Editing a minibinder against a DUF3231 family protein

An arginine stands among hydrophobic side chains on a largely helical surface of the target, a DUF3231 family protein from Bacillota. The sequence shown may be a single domain of it.

Target: MNIYEVIHDVFEPFLDGEKRPLNIMEATNLWFFLAISETTMRNEEIAHNLAQNQELKQKLWDVKVSVHQPIAKEIQDFLLAEKVPLPKGTPPRPFGDFPLIPDGAKLNDEEIANLMSFNLLLGINYATRGLTESIRADVGLIFFKIIVRKTIFGATVKKLMDERGWLHAPPIYKS

Starting design, a 77-residue minibinder with three helices: MSEEEKEKEKLFDSLFAAVVATYFAVVKNPDSGDDDDSRGFFYDVLYDELEGLRDEFGLSDDDVEDLAEFIYNLLFN

Predicted complex (target, then binder):
């Protein structure tokens, strides 16, 4: 068995996809997801400047460089190959000096962690819409991969938040 | 459907099942630490799940490694 040939044949519908043009929903969902991912990365850079807990700073760095950047790159390449114009991006923010930031512009680590967790939730939900509205298998795979990647990363964020007492757990149900 | 096509579909179903099993194992055992460690754990569990397919599909050691690398890179890169 030529495993490389078998892998390609098995996954061909999801990698090369159908030859049909993107429909307006597929293009819109991809375009909008890329635009939101760019904004999210800028916010992660700001949050990284504000976070004081080193594990949280690492999570913010990881979610940007290991989750959002690869996702954004894949969607960008896909849209360019499909001749869809890209949304405007903004340059990364420089590293900041925490003592120079005014107190009223600071968020504490608990607030930052909960905002990151909520943003992951929103991204997962939007990717679910992208998946369910896709007709082309290659578009569906893009959104499926986003859901998988973000749910895995999100579990690690929730673990950290639980360990640090940052989780806003709802009240337990009294039996 | 040809015998070759049936075998490829059976392989796809088994790979999909392995990925699902890996996903739930990882999500149920999250690591709060470095993302590299979390992704490494995913790879290790995936490899073990694919090892379970070895006899059914006549996979060599190299085949299992190639499958694991392909699936890992598909999901994370």
């Amino acid at each position: 068995m030529n495993i490389y040939e078998v892998i390609h044949d098995v996954f061909e519908p999801f990698l090369d996809g159908e030859k049909r043009p993107l429909n307006i929903m597929e293009a819109t969902n991809l375009w909008f997801f890329l635009a939101i991912s760019e904004t999210t990365m800028r916010n992660e850079e700001i949050a990284h400047n504000l976070a004081q807990n080193q594990e949280l700073k690492q999570k913010l760095w990881d979610v940007k460089v290991s989750v959002h950047q690869p996702i954004a790159k894949e969607i960008q390449d896909f849209l360019l190959a499909e001749k869809v114009p890209l949304p405007k991006g903004t340059p990364p923010r420089p590293f900041g000096d925490f003592p120079l930031i005014p107190d009223g512009a600071k968020l504490n680590d608990e607030e930052i962690a909960n905002l990151m967790s909520f943003n992951l939730l929103l991204g997962i939900n939007y990717a679910t819409r992208g998946l369910t509205e896709s007709i082309r298998a290659d578009v569906g795979l893009i959104f499926f991969k986003i859901i998988v990647r973000k749910t895995i990363f999100g579990a690690t964020v929730k673990k950290l938040m639980d360990e640090r007492g940052w989780l806003h757990a709802p009240p337990i149900y009294k039996s | 459907m040809s015998e070759e096509e049936k075998e490829k579909e059976k392989l796809f179903d088994s790979l999909f099942a392995a990925v699902v099993a890996t996903y739930f194992a990882v999500v149920k055992n999250p690591d709060s630490g470095d993302d590299d460690d979390s992704r490494g754990f995913f790879y290790d569990v995936l490899y073990d799940e694919l090892e379970g397919l070895r006899d059914e599909f006549g996979l060599s050691d190299d085949d299992v490694e190639d499958l694991a690398e392909f699936i890992y890179n598909l999901l994370f890169n």

Structures and outcomes alike are computed, so every binding verdict is a prediction from a modeled interface, not a measurement. Each variant is made from, and compared with, the best design so far, called the incumbent. Edits are always to the binder.

Variant 1. What do L67K and F76H do together?

Prediction: The variant is expected to be a much weaker binder. In the binder's third helix, Leu67 rests against target Ile3 and Ile7, and Phe76 against target Arg149. The variant cannot be placed reliably. A charge beside two isoleucines is a plausible cause, though the more polar histidine may contribute. The starting design remains the incumbent.

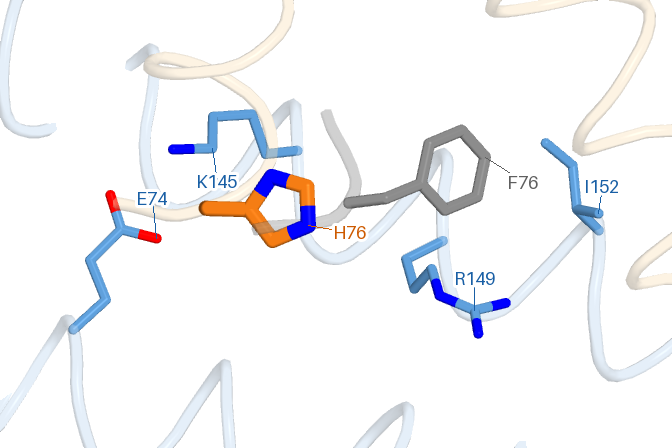
F76H laid onto the earlier pose near target Lys145, Arg149 and Ile152, with the old side chain gray, the new one orange and target residues blue. In every panel, a dashed line is a polar contact in that particular model; the description keeps to bonds found in a majority of the models.

Variant 2. What happens with Y23N, in the first helix?

Prediction: This edit is predicted to improve binding greatly. Tyr23 touches target Val148, Thr151 and Ile152 and hydrogen-bonds to Thr151. Asn23 keeps that bond and the Val148 contact, while binder Phe16 and Val19 now reach target Phe144. The smaller side chain probably lets the helix settle closer, outweighing the loss of binder Lys8's salt bridge to target Asp9 and Ser32's hydrogen bond to target Glu163. Y23N is carried forward.

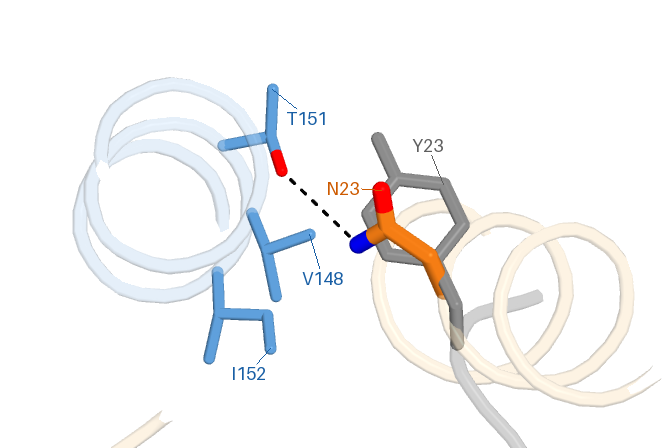
Y23N beside target Val148, Thr151 and Ile152.

Variant 3. How does L11I with D31L fare?

Prediction: The pair is predicted to be harmless, with no clear gain. In the first helix, Ile11 meets target Val6 and Val10 more fully than leucine does, but binder Leu67 loses target Ile3. Loop position 31 only grazes target Lys159 with either side chain, so its chemistry may matter little. Neither edit is kept.

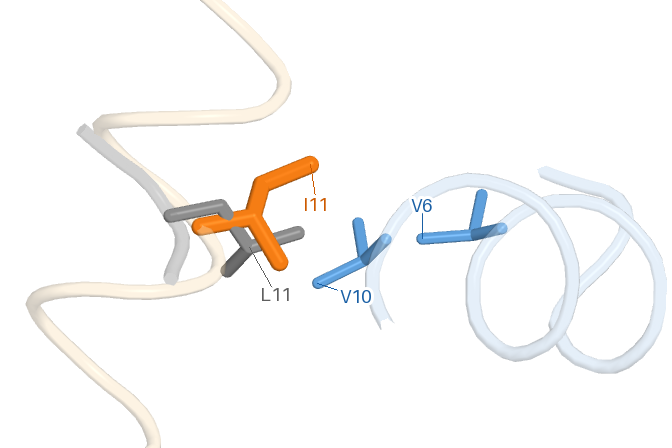
L11I beside target Val6 and Val10.

Variant 4. What comes of K8Y, D34Y and R39Y?

Prediction: Binding is predicted to be severely impaired. In the incumbent, Lys8 lies against target Asp9 and Val10, Asp34 brushes target Thr156, and Arg39 sits near the like charge of target Arg149. With three new tyrosines, no dependable arrangement emerges, and the old contacts do not reveal which edit is responsible. The incumbent stands.

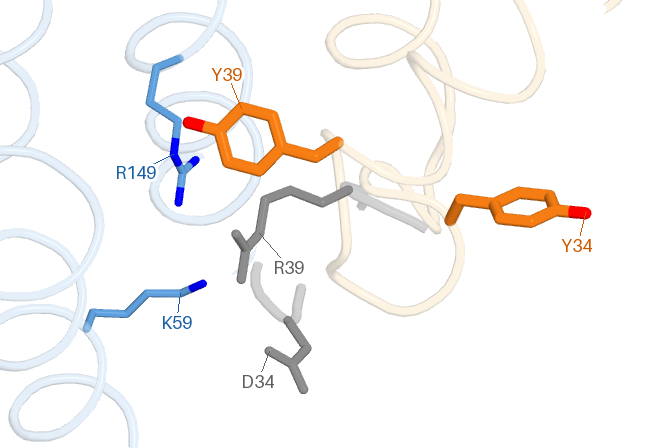
D34Y and R39Y laid onto the earlier pose, with target Lys59 and Arg149.

Variant 5. And S32K with F42Y?

Prediction: A much weaker binder is expected. Loop residue Ser32 skims target Thr156 and Lys159, and Phe42, in the second helix, covers target Val148 and Ile152. The variant's position on the target is uncertain. Lys32 may repel target Lys159, or the tyrosine hydroxyl may be stranded against a nonpolar surface. Both edits are dropped.

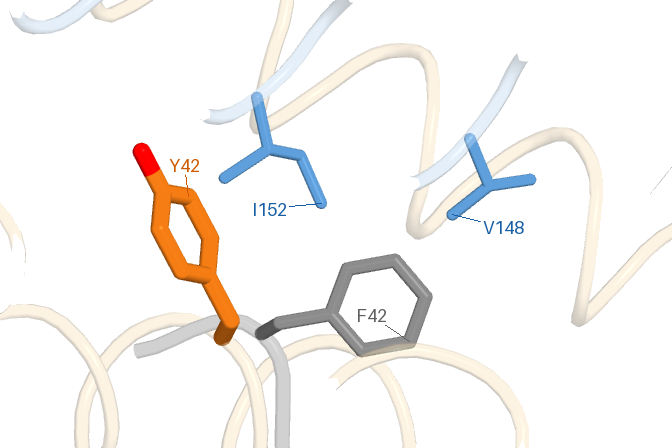
F42Y laid onto the earlier pose beside target Val148 and Ile152.

Variant 6. What is the effect of F12L and D35I?

Prediction: The variant is expected to be a stronger binder. Leu12 keeps the phenylalanine's contacts with target Val10 and Phe14 and adds Phe11, while binder Phe16 gains target Phe11 and Phe14. In the second helix, Ile35 gives up the aspartate's salt bridge to target Arg149, stays against Phe153, and reaches Asp62 and Ser66. Binder Lys8 regains its salt bridge, and Arg39 no longer sits close to target Arg149. A better nonpolar fit seems to repay the lost charge pair, though the credit cannot be divided. Both edits are carried forward.

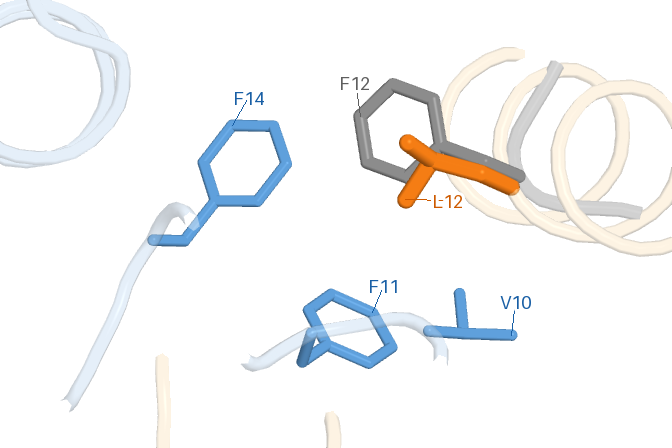
F12L among target Val10, Phe11 and Phe14.

Variant 7. What do the loop edits D31N and L59F do?

Prediction: Binding is expected to stay about the same. Asp31 has no lasting contact, and Asn31 merely grazes target Lys159. Position 59 trades target Met1 for Ile3, which binder Leu67 then loses, so the changes may cancel. The incumbent is retained.

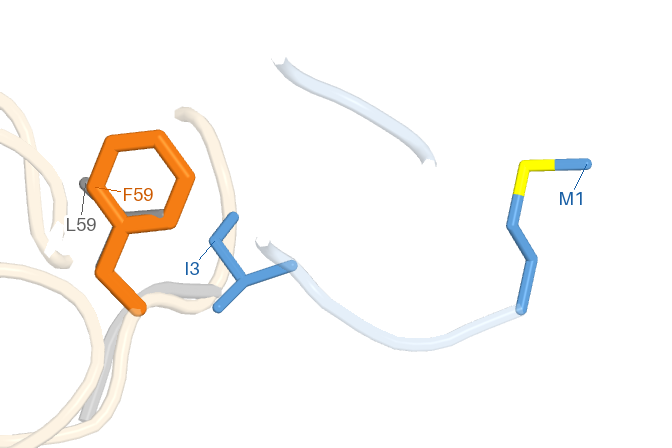
L59F near target Met1 and Ile3.

Variant 8. How about L67T with F76E?

Prediction: These edits are predicted to be very harmful, and no trustworthy complex results. Threonine offers target Ile3 and Ile7 less nonpolar surface than Leu67 does. Glutamate might pair with target Arg149, but it would poorly replace the Phe76 ring, which in the incumbent also covers target Val148 and Ile152. Either loss could be responsible, and neither edit is kept.

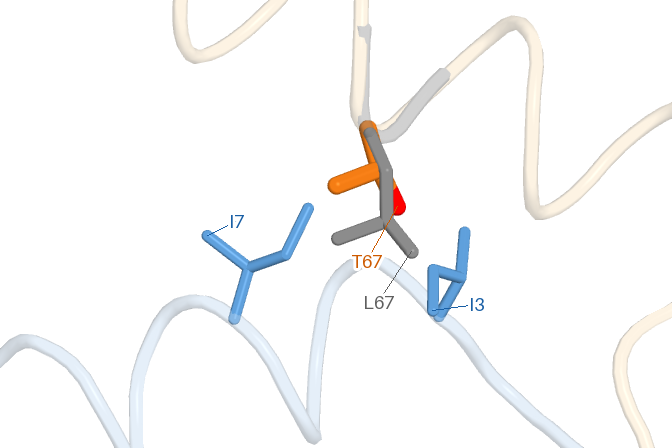
L67T laid onto the earlier pose beside target Ile3 and Ile7.

Variant 9. What follows from P30L, D63E and L74Q?

Prediction: The variant is expected to be a weaker binder. Loop position 30 keeps target Ala155 but exchanges Lys159 for Thr156, and position 63 touches target Ile3 as before. In the third helix, Gln74 retains target Phe11 but loses the leucine's contact with Leu141 and its backbone hydrogen bond to Lys145. A polar amide may suit this greasy spot poorly, and removing the proline may also loosen the loop. The incumbent stays.

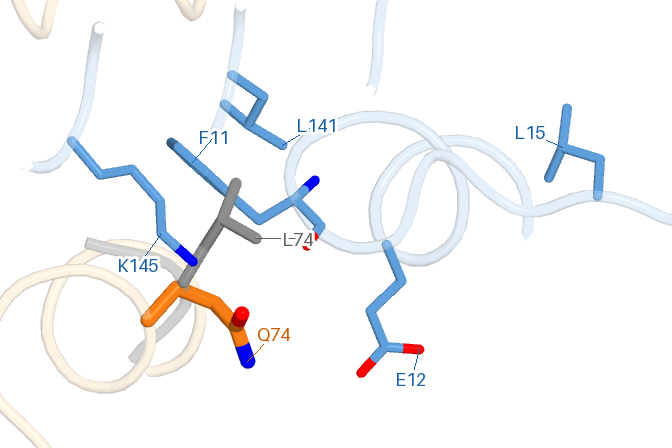
L74Q near target Phe11, Leu15, Leu141 and Lys145.

Variant 10. What about F57V with F76Y?

Prediction: Together they are predicted to impair binding sharply. Valine at 57 loses only a faint touch on target Met1. Tyr76 stays against target Arg149, with a backbone hydrogen bond to it, but leaves Val148 and Ile152. The hydroxyl may draw the ring off that nonpolar patch, although F57V could also disturb the binder's own fold. Both are discarded.

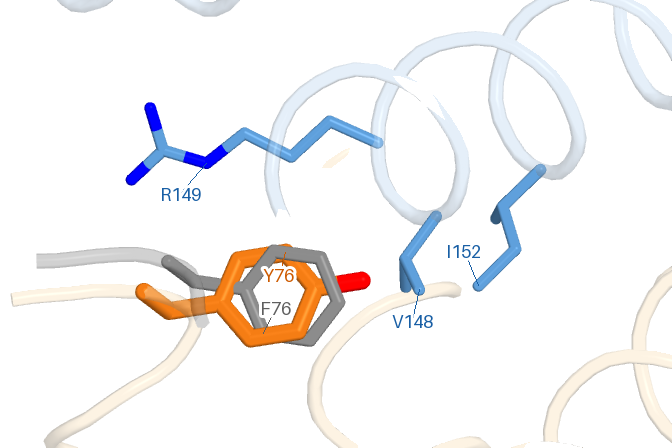
F76Y with target Val148, Arg149 and Ile152.

Variant 11. How do L59E and L67R fare?

Prediction: The variant is expected to bind far more weakly, and it has no convincing placement. Leu59 meets target Met1, and Leu67 meets target Ile3 and Ile7. Both edits put charges against nonpolar partners, which probably costs water contacts that nothing replaces. The incumbent is unchanged.

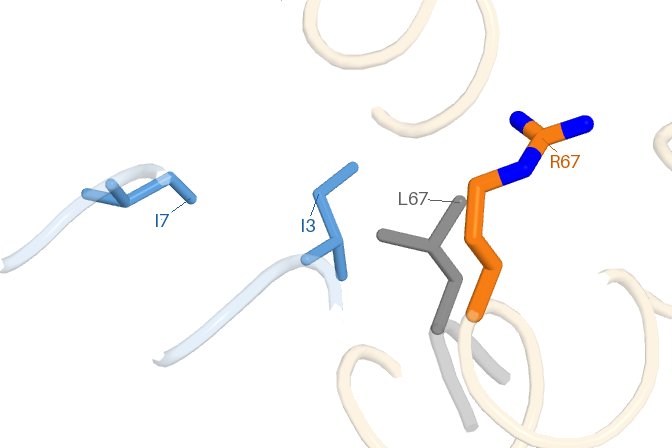
L67R beside target Ile3 and Ile7.

Variant 12. What happens with F42L, F70M and L75F?

Prediction: The set is predicted to be very harmful. Phe42 covers target Val148 and Ile152, Phe70 spans target Ile7, Phe11 and Leu15, and Leu75 touches target Phe144. The replacements are all hydrophobic, yet the model cannot seat the variant with confidence, suggesting that shape matters at one or more of these positions. None is kept.

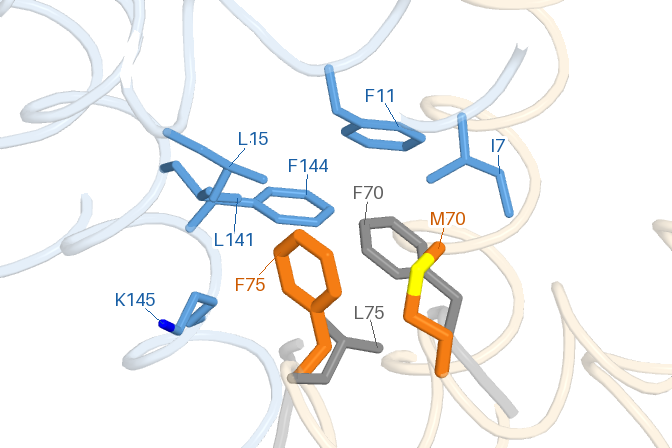
L75F and F70M laid onto the earlier pose, with target Ile7, Phe11, Leu15 and Phe144.

Variant 13. What do E3D, R39Y and D66I do?

Prediction: They are predicted to improve binding. Binder position 3 stays clear of the target. Tyr39, like the arginine, hydrogen-bonds to the backbone of target Ser66, but without a positive charge. In the third helix, Ile66 loses the aspartate's hydrogen bond to target Tyr4 while staying against Ile3 and Tyr4, which plausibly prefer a nonpolar neighbor. Binder Ser32 gains hydrogen bonds to target Lys59 and Glu163, and binder Lys8 loses its salt bridge. No edit is isolated, but R39Y, also present in variant 4, is evidently tolerable in this setting. All three are carried forward.

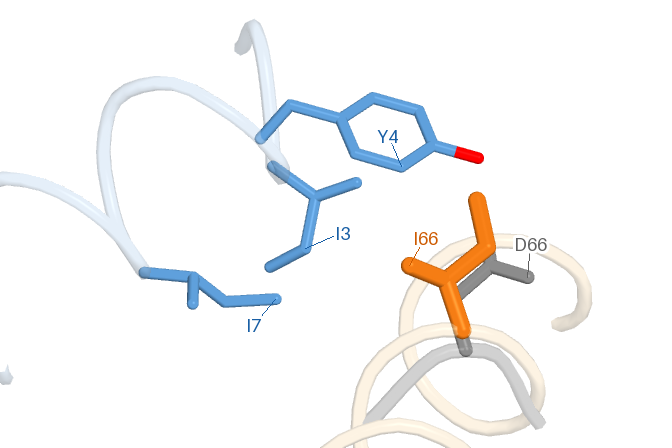
D66I beside target Ile3, Tyr4 and Ile7.

Variant 14. What results from V19D, F70V and L74E?

Prediction: A far weaker binder is expected, with no reliable fit to the target. Acids replace Val19, which touches target Phe144, and Leu74, which touches target Phe11 and Leu141. Valine also has much less reach than Phe70 across target Ile7, Phe11 and Leu15. Buried charge and unfilled space are both likely costs. The incumbent holds.

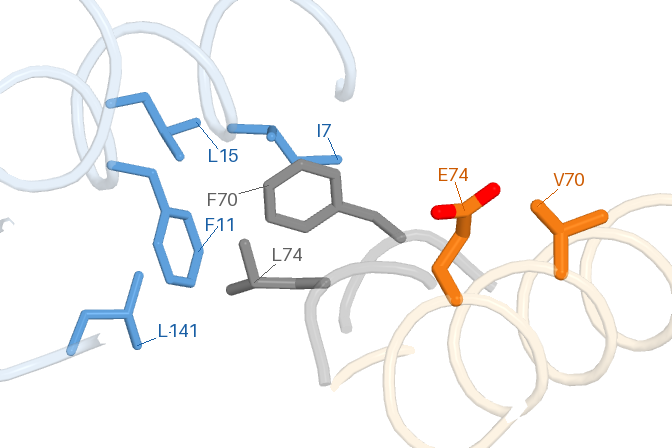
L74E and F70V laid onto the earlier pose, with target Ile7, Phe11, Leu15 and Leu141.

Variant 15. How does the set N23G, L67F and F70L fare?

Prediction: Binding is predicted to be greatly impaired. Gly23 loses the Val148 contact and the Thr151 hydrogen bond on the target. Phe67 extends from target Ile7 to Ile3 and Phe11, while Leu70 lets go of target Leu15. In the first helix, Leu12 and Phe16 both lose target Phe11. Glycine may destabilize that helix, or the relocated ring may displace it. The edits are dropped.

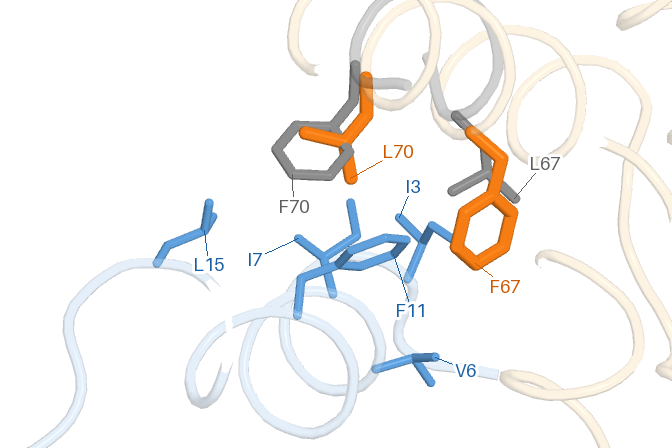
F70L and L67F among target Ile3, Ile7, Phe11 and Leu15.

Variant 16. What is the effect of F16M, P30I and F76L?

Prediction: The variant is expected to be a weaker binder. Phe16 touches target Phe11, Phe14, Leu141 and Phe144, whereas Met16 keeps only Phe144. Ile30 trades target Lys159 for Thr156. Leu76 retains the backbone hydrogen bond to target Arg149 but no longer covers it, Val148 or Ile152. The lost rings probably matter, though the loop edit may share the cost. The incumbent remains.

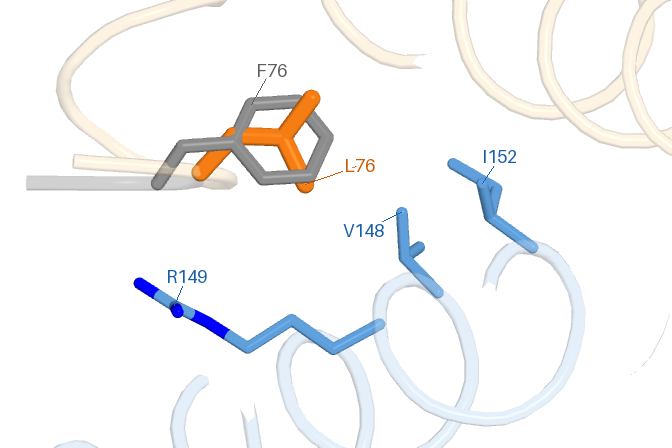
F76L with target Val148, Arg149 and Ile152.

The best design overall is variant 13, which carries E3D, F12L, Y23N, D35I, R39Y and D66I. It has a confidently modeled interface and is expected to be a much stronger binder than the start.

Final design: MSDEEKEKEKLLDSLFAAVVATNFAVVKNPDSGDIDDSYGFFYDVLYDELEGLRDEFGLSDDDVEILAEFIYNLLFN

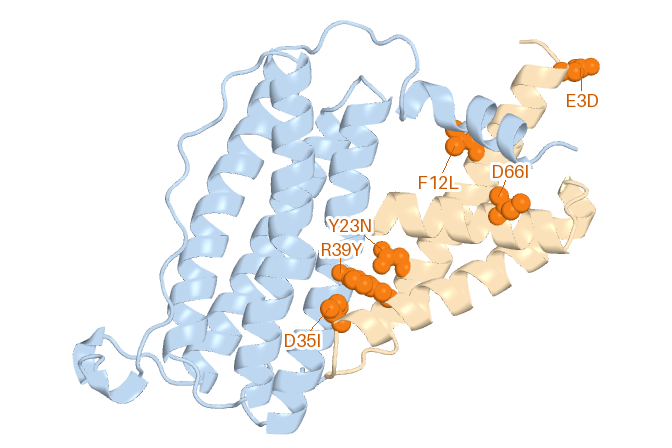
The final complex, with the target pale blue, the binder pale orange and side chains that differ from the start as orange spheres.

The predictions favor a broad, closely fitted nonpolar face on the binder. Leu12, Phe16, Phe70 and Leu74 gather around target Phe11, Phe16 and Val19 meet target Phe144, and Ile66 and Leu67 cover target Ile3, Tyr4 and Ile7. Phenylalanines at 42 and 76 suit target Val148 and Ile152, and Ile35 suits target Phe153. At position 23, the only one tested alone, they prefer a compact asparagine to tyrosine for hydrogen bonding to target Thr151. Ser32 and Tyr39 add further hydrogen bonds, while positions 11, 31 and 59 appear to tolerate the substitutions in variants 3 and 7.

The predictions disfavor variants that put charged or polar side chains at 19, 67 or 74, remove the side chain at 23, replace Pro30, or exchange the phenylalanines at 16, 42, 70 or 76, even for other hydrophobic residues. Because those edits came in groups, each warning about a single position is an inference.